The surface this binder covers is a patch of strands and neighbouring loops on an FHA domain-containing protein from Chitinophaga, with hydrophobic side chains lying among polar and charged ones. The binder, a 74-residue minibinder, meets it with two helices and the loop between them. All structures and binding effects here are computed, and none has been measured.

The target: MEKIATPIGIRLTNKVTNRYFELKFFNAAHFGREKMGKSIFNDNSISRNHCMIKLIKDDYWVVDVGSTYGTFVEVDGEDIACTSLVQLQNGGTLKLATIPFLVEYIY

The starting binder: MTIRERLIEIFDELFSKLADRVGLGSLNASPEERALFRILHNMWSAIEDGDAAAALRYAEEFRRRLRELEEADQ

This is the structural model for those sequences.
């Protein structure tokens, strides 16, 4: 039986508070302190309009949209600034400012 | 097709143009390209707010600035 390669959504878990937010069936979404999922983004370092996540083919990609303290993807213990489109890894870490979020694809 | 659905199609077209320009996996978007991502964010926000006029204004601003970048590349 062939598996679905395209995710239907994303779960973001705040690794400090262990609270999570799920968003399903979206093409694009913007995230931040005053936007969708704000229950896990309630930290003063997180901008109101912080980043955008876009599904492209079978992967989610993130880009910073003018945040004060930046958006980063952690790869091998290093933070890659999301000044362009950066791929989110299933099981990887996304940082808004210094706040780490576990990224999980939903199938 | 609803107006919202048409605006989403326009957004996806413009996003794809920018993604093609910067290259998926590229870590080196120019300041001008980063500004274009911010315009797309503003367009998406306008679509979510149901403000079709604002969404179209952002789309036109995006097209104008992308044309300027393409002309500068020549």
């Amino acid at each position: 039986m062939e598996k679905i390669a395209t995710p239907i959504g994303i779960r973001l878990t705040n690794k400090v508070t262990n609270r999570y937010f799920e968003l399903k069936f979206f093409n694009a979404a913007h995230f931040g302190r005053e936007k969708m999922g704000k229950s896990i983004f309630n930290d003063n370092s997180i901008s109101r309009n912080h980043c955008m996540i876009k599904l492209i083919k079978d992967d989610y990609w993130v880009v910073d949209v003018g945040s004060t303290y930046g958006t980063f993807v952690e790869v091998d213990g290093e933070d890659i600034a999301c000044t362009s489109l950066v791929q989110l890894q299933n099981g990887g870490t996304l940082k808004l400012a210094t706040i780490p979020f576990l990224v999980e694809y939903i199938y | 097709m609803t107006i919202r659905e048409r605006l989403i199609e326009i957004f996806d077209e413009l996003f794809s143009k920018l993604a093609d320009r910067v290259g998926l996996g590229s870590l080196n978007a120019s300041p001008e390209e980063r500004a274009l991502f911010r315009i797309l964010h503003n367009m998406w926000s306008a679509i979510e707010d149901g403000d079709a006029a604002a969404a179209l204004r952002y789309a036109e601003e995006f097209r104008r600035r992308l044309r300027e970048l393409e002309e500068a590349d020549q």

Each candidate is made from the running best and compared with it. Changes are always to the binder, and target residues are marked as such.

What happens with D12Y, where the first helix's aspartate hydrogen-bonds to target N27 and forms a salt bridge with target K54? The change is predicted to be strongly deleterious, and no reliable pose emerges. Tyrosine is bulky and uncharged, so it probably makes a poor partner for the lysine.

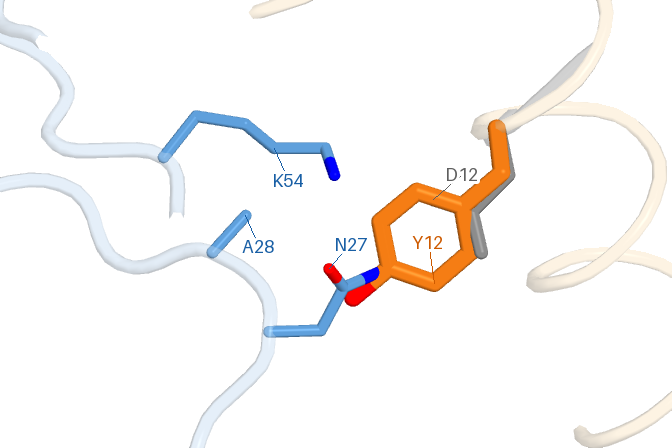
D12Y beside target N27, A28 and K54, with the old side chain gray, the new one orange and the target blue, as in all close-ups. Here and below, any dashes link polar atoms that lie close in one sampled model; the discussion ignores those that don't recur across predictions.

How about D12Q+A29T, which replaces that aspartate and a loop alanine resting on target S84? The candidate is far less likely to bind, by the model, which cannot place it with confidence. Glutamine cannot form the salt bridge and threonine may crowd the loop, but their effects cannot be separated.

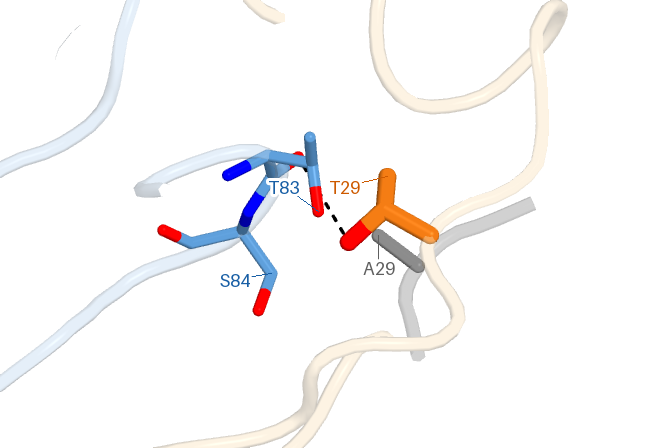
A29T near target T83 and S84.

What does E48Q do, when the second helix's glutamate lies against target H30 and hydrogen-bonds to it? The modelled interaction gets much stronger, and this becomes the running best. Glutamine only grazes the histidine, so the contacts do not explain the gain. Perhaps a negative charge is unwelcome here.

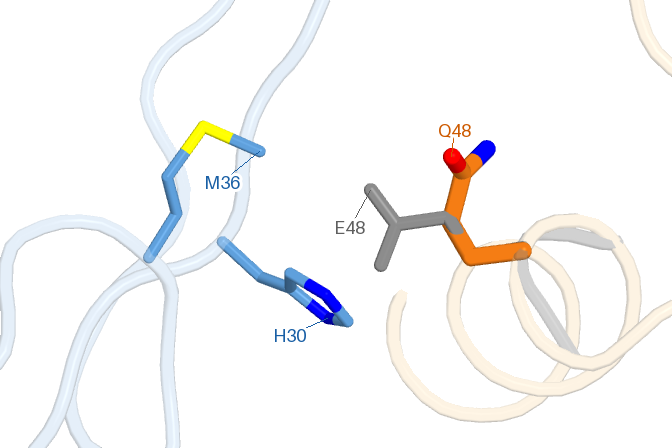
E48Q with target H30 and M36.

Consider G25M+W44I. The loop glycine hardly reaches target W61 and L85, while the second helix's tryptophan covers target A28, H30 and M52. How does the pair fare? It falls far behind in the prediction, without a dependable pose. Isoleucine may cover too little surface, or the loop may need glycine's flexibility.

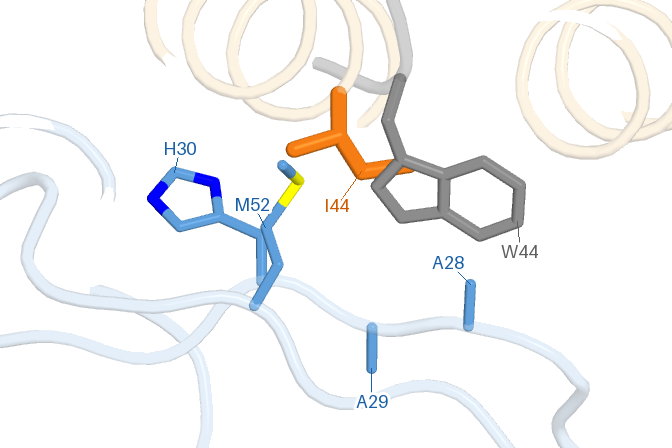
W44I with target A28, A29, H30 and M52.

On the second helix, F37 sits against target V63 and L85. What follows from F37L? It is predicted to be very damaging, leaving the binder's placement uncertain. Leucine is also hydrophobic, which suggests that the ring's size and shape matter.

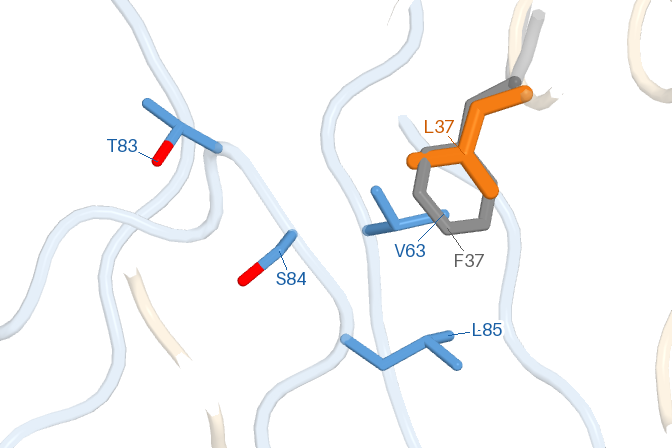
F37L among target V63, T83, S84 and L85.

What of S26H+R34N, changing a loop serine that brushes target S84 and L85 and a second-helix arginine lying on target T83? The modelled interaction gets much weaker, and no trustworthy pose is found. Histidine may crowd the loop, or asparagine may fall short of the threonine.

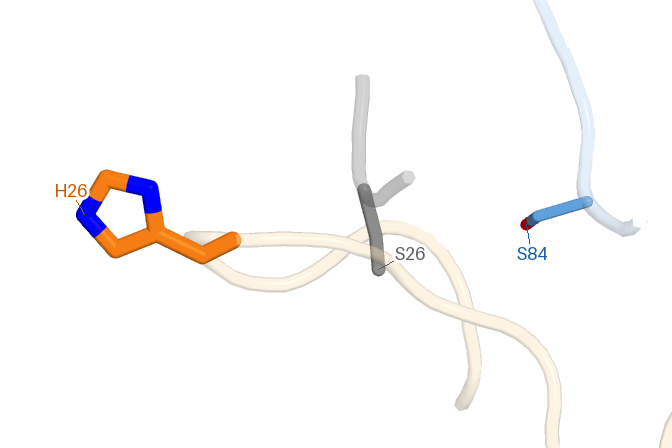
S26H beside target S84.

F11, on the first helix, contacts target A28, M52 and K54. Where does F11L leave the binder? Far less likely to bind, by the model, and with no settled pose. Leucine probably cannot fill the space that the flat ring occupies.

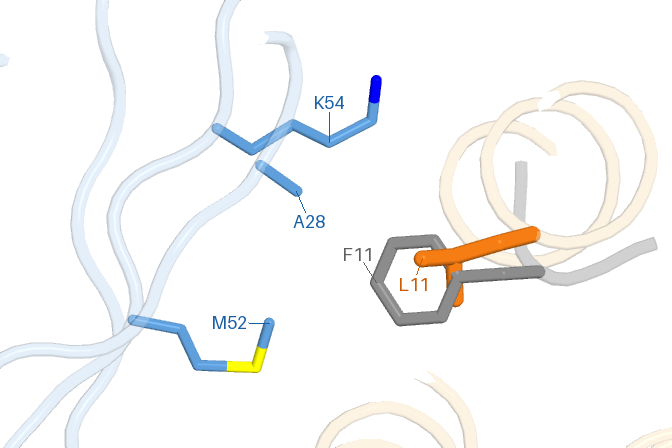
F11L with target A28, M52 and K54.

And F11E, which puts an acid in place of that ring, near the target's lysine? This is predicted to be strongly deleterious, again without a convincing pose. Since both a smaller hydrophobic residue and a charged one fare badly, the position seems to need broad nonpolar packing.

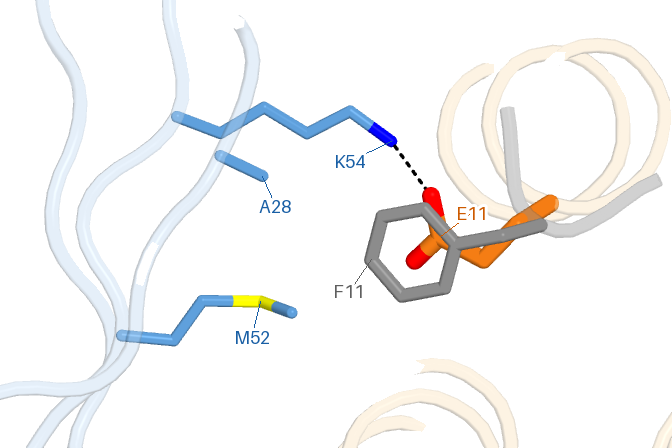
F11E with target A28, M52 and K54.

What comes of F15G+F37V, when the first helix's F15 touches target K54 and L85, and F37 touches target V63 and L85? The candidate comes out far behind in the prediction and cannot be placed reliably. Removing both rings probably hollows out the interface, and glycine may also loosen the helix.

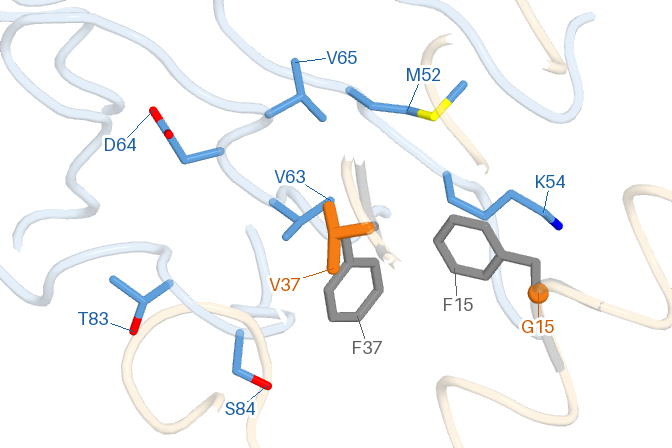
F15G+F37V with target M52, K54, V63, D64, V65, T83 and S84.

How does F15Q+R38F do, exchanging the same F15 and a second-helix arginine that leans on target V65? The modelled interaction weakens sharply, with no credible pose. A polar amide may suit target L85 poorly, though the new ring at 38 could share the blame.

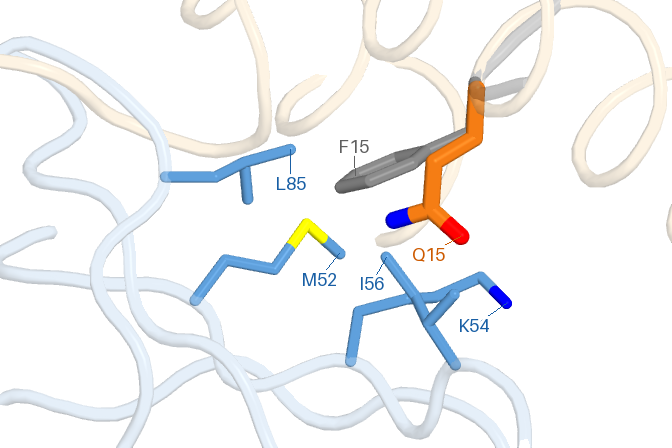
F15Q with target M52, K54, I56 and L85.

What if the changes are F37L+R38F, at neighbours that together cover target V63, L85 and V65? The combination is predicted to be highly damaging. L37 keeps target L85 but loses V63, and F38 stays on target V65. Binder F15 gains target I56, while binder L24 and H41 lose target L85 and N49 respectively. The ring at 38 apparently cannot replace the one at 37.

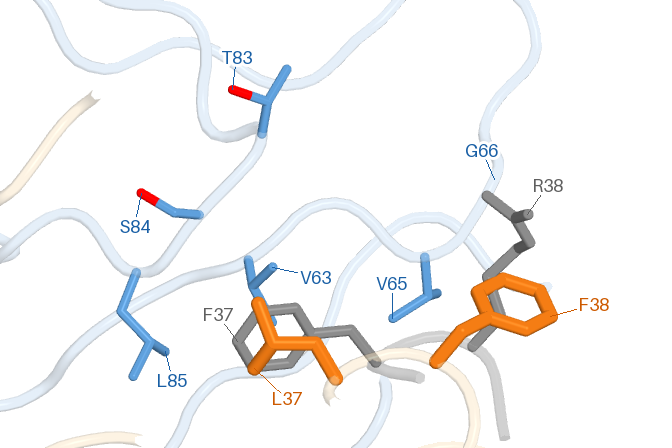
F37L+R38F with target V63, V65, G66, T83, S84 and L85.

Take R38F+W44Q, altering the arginine on target V65 and the tryptophan over target A28, H30 and M52. Which way does it go? By the model, binding becomes much less likely. F38 holds target V65 and binder F15 picks up target M52, but Q44 merely skims target A28, A29 and H30. Lost tryptophan packing is a plausible cause, though neither change is tested alone.

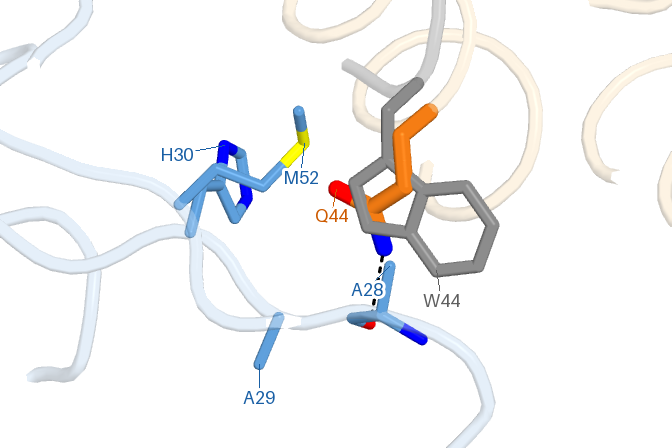
W44Q with target A28, A29, H30 and M52.

What about D12E+S45A, lengthening the acid that bonds to target N27 and K54 and trimming a second-helix serine that just reaches target H30? The pair is predicted to be beneficial, and both changes join the running best. E12 keeps the salt bridge but not the hydrogen bond, A45 still only grazes target H30, and binder F11 loses target K54. These contacts do not account for the gain, although both new residues generally favor helices.

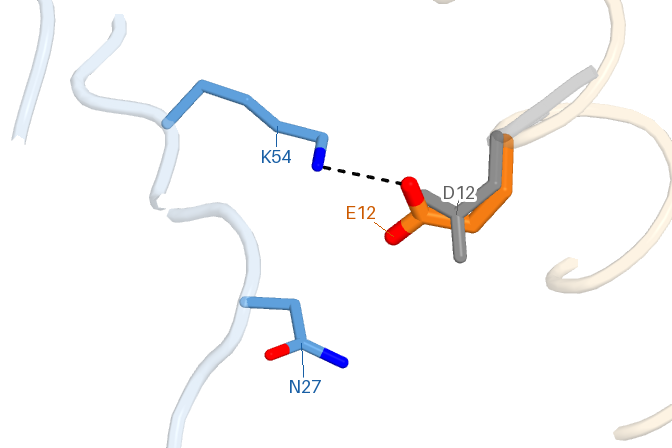
D12E with target N27 and K54.

How does A29V+R38D turn out, with the alanine against target S84 and the arginine now against target V65 and G66? It lands far behind in the prediction, with no secure pose. Branched valine may crowd the loop, or short, charged aspartate may sit badly beside the target's valine.

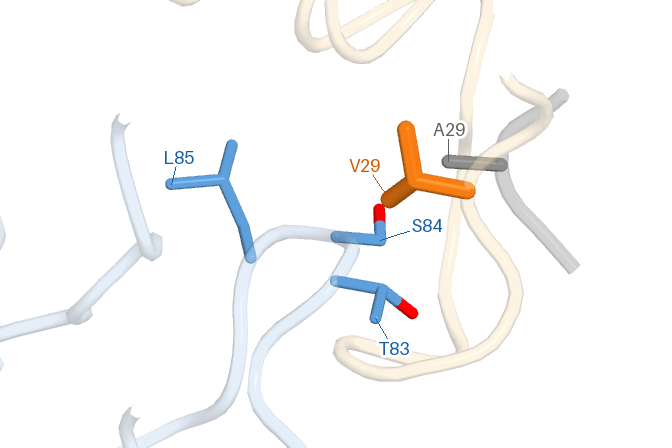
A29V with target T83, S84 and L85.

What is the effect of R34Q by itself, at the arginine resting on target T83? The modelled interaction gets far weaker, and the pose becomes uncertain. Arginine's length or charge may matter, since the asparagine tried here also lacks both, but one contact explains little of so large a loss.

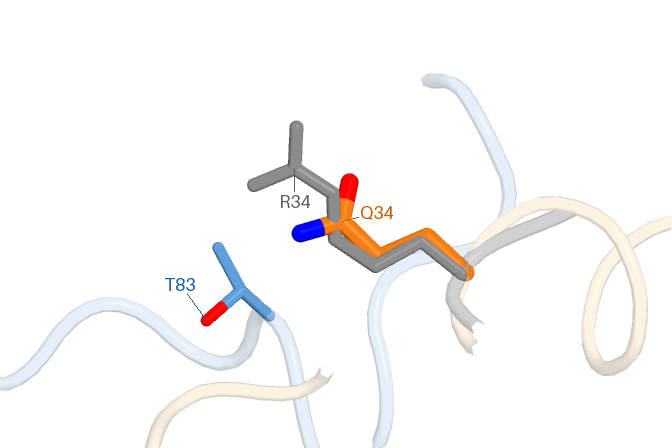
R34Q beside target T83.

Now E13R+H41Y. E13, on the first helix, has no lasting target contact, while H41, on the second, hydrogen-bonds to target H30 and packs against target H30, N49, M52 and V65. What results? The candidate is predicted to be advantageous and becomes the running best, with both changes kept. Y41 retains that packing, adds target C51 and hydrogen-bonds to target N49 instead. Binder F11 regains target K54, and binder E12 touches and hydrogen-bonds to target N27. The longer ring plausibly fills the site better, though R13, still without a steady contact, could help indirectly.

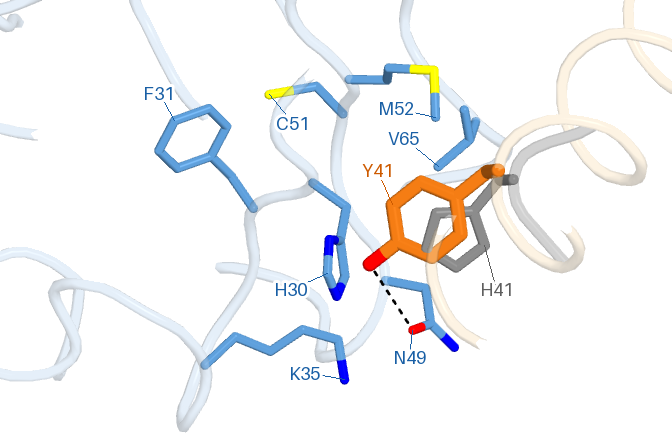
H41Y among target H30, F31, K35, N49, C51, M52 and V65.

What happens with W44V+Q48F? The glutamine lies on target H30, and the tryptophan now spans target N27, A28, H30 and M52, hydrogen-bonding to the backbone of A28. The pair is predicted to be severely deleterious. F48 stays on target H30, but V44 makes no lasting contact. Binder E12 stops packing on target N27, and binder L27 leaves target I80. Valine is probably too small to stand in for tryptophan.

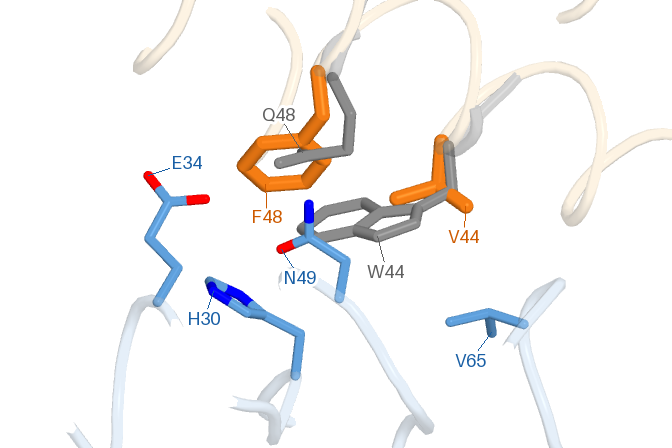
W44V+Q48F with target H30, E34, N49 and V65.

And E12D+Y41N, shortening both the acid at target N27 and K54 and the tyrosine across target H30, N49, C51, M52 and V65? This candidate is much less likely to bind, by the model. D12 keeps the hydrogen bond and salt bridge. N41 hydrogen-bonds to target H30 but gives up N49 and C51, and binder W44 and Q48 stop packing on that histidine. The smaller residue at 41 is the likelier cause, though it is not isolated.

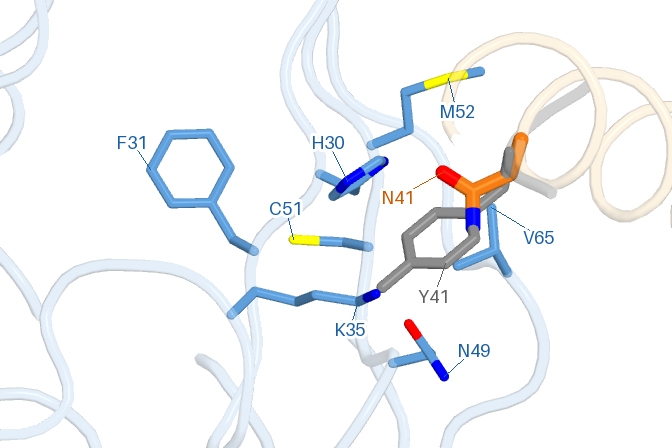
Y41N among target H30, F31, K35, N49, C51, M52 and V65.

The best design overall carries D12E+E13R+H41Y+S45A+E48Q. It comes out far ahead of the start in the prediction, with a confidently modelled interface.

Its sequence: MTIRERLIEIFERLFSKLADRVGLGSLNASPEERALFRILYNMWAAIQDGDAAAALRYAEEFRRRLRELEEADQ

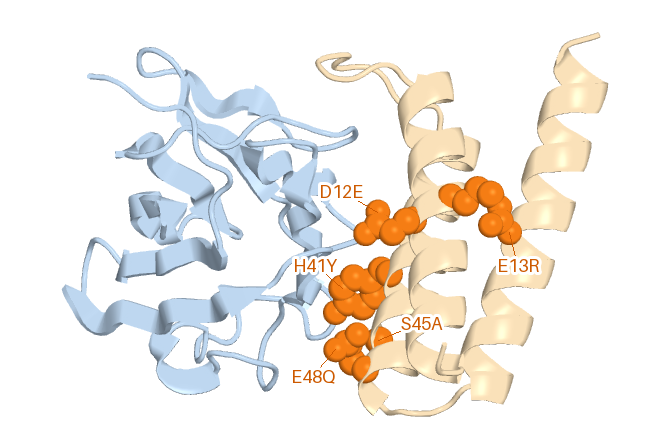
The final complex, with the target pale blue, the binder pale orange and the side chains that differ from the start as orange spheres.

What, then, does this target want from a binder? The predictions favor large aromatic side chains: F11 over target A28, M52 and K54, and F37 over target V63 and L85. On the less direct evidence of paired changes, they also favor F15 against target K54 and L85, W44 across target A28, H30 and M52, and Y41 reaching target N49 and C51.

Around these rings, they favor an acid at binder position 12 for target K54, arginine at 34 by target T83, and neutral glutamine over glutamate at 48 beside target H30. Shrinking the rings, even to leucine, and removing the charge at 12 are the things to avoid. Bulkier residues at loop positions 25, 26 and 29 and replacements for R38 also call for caution, though each was tried only alongside another change.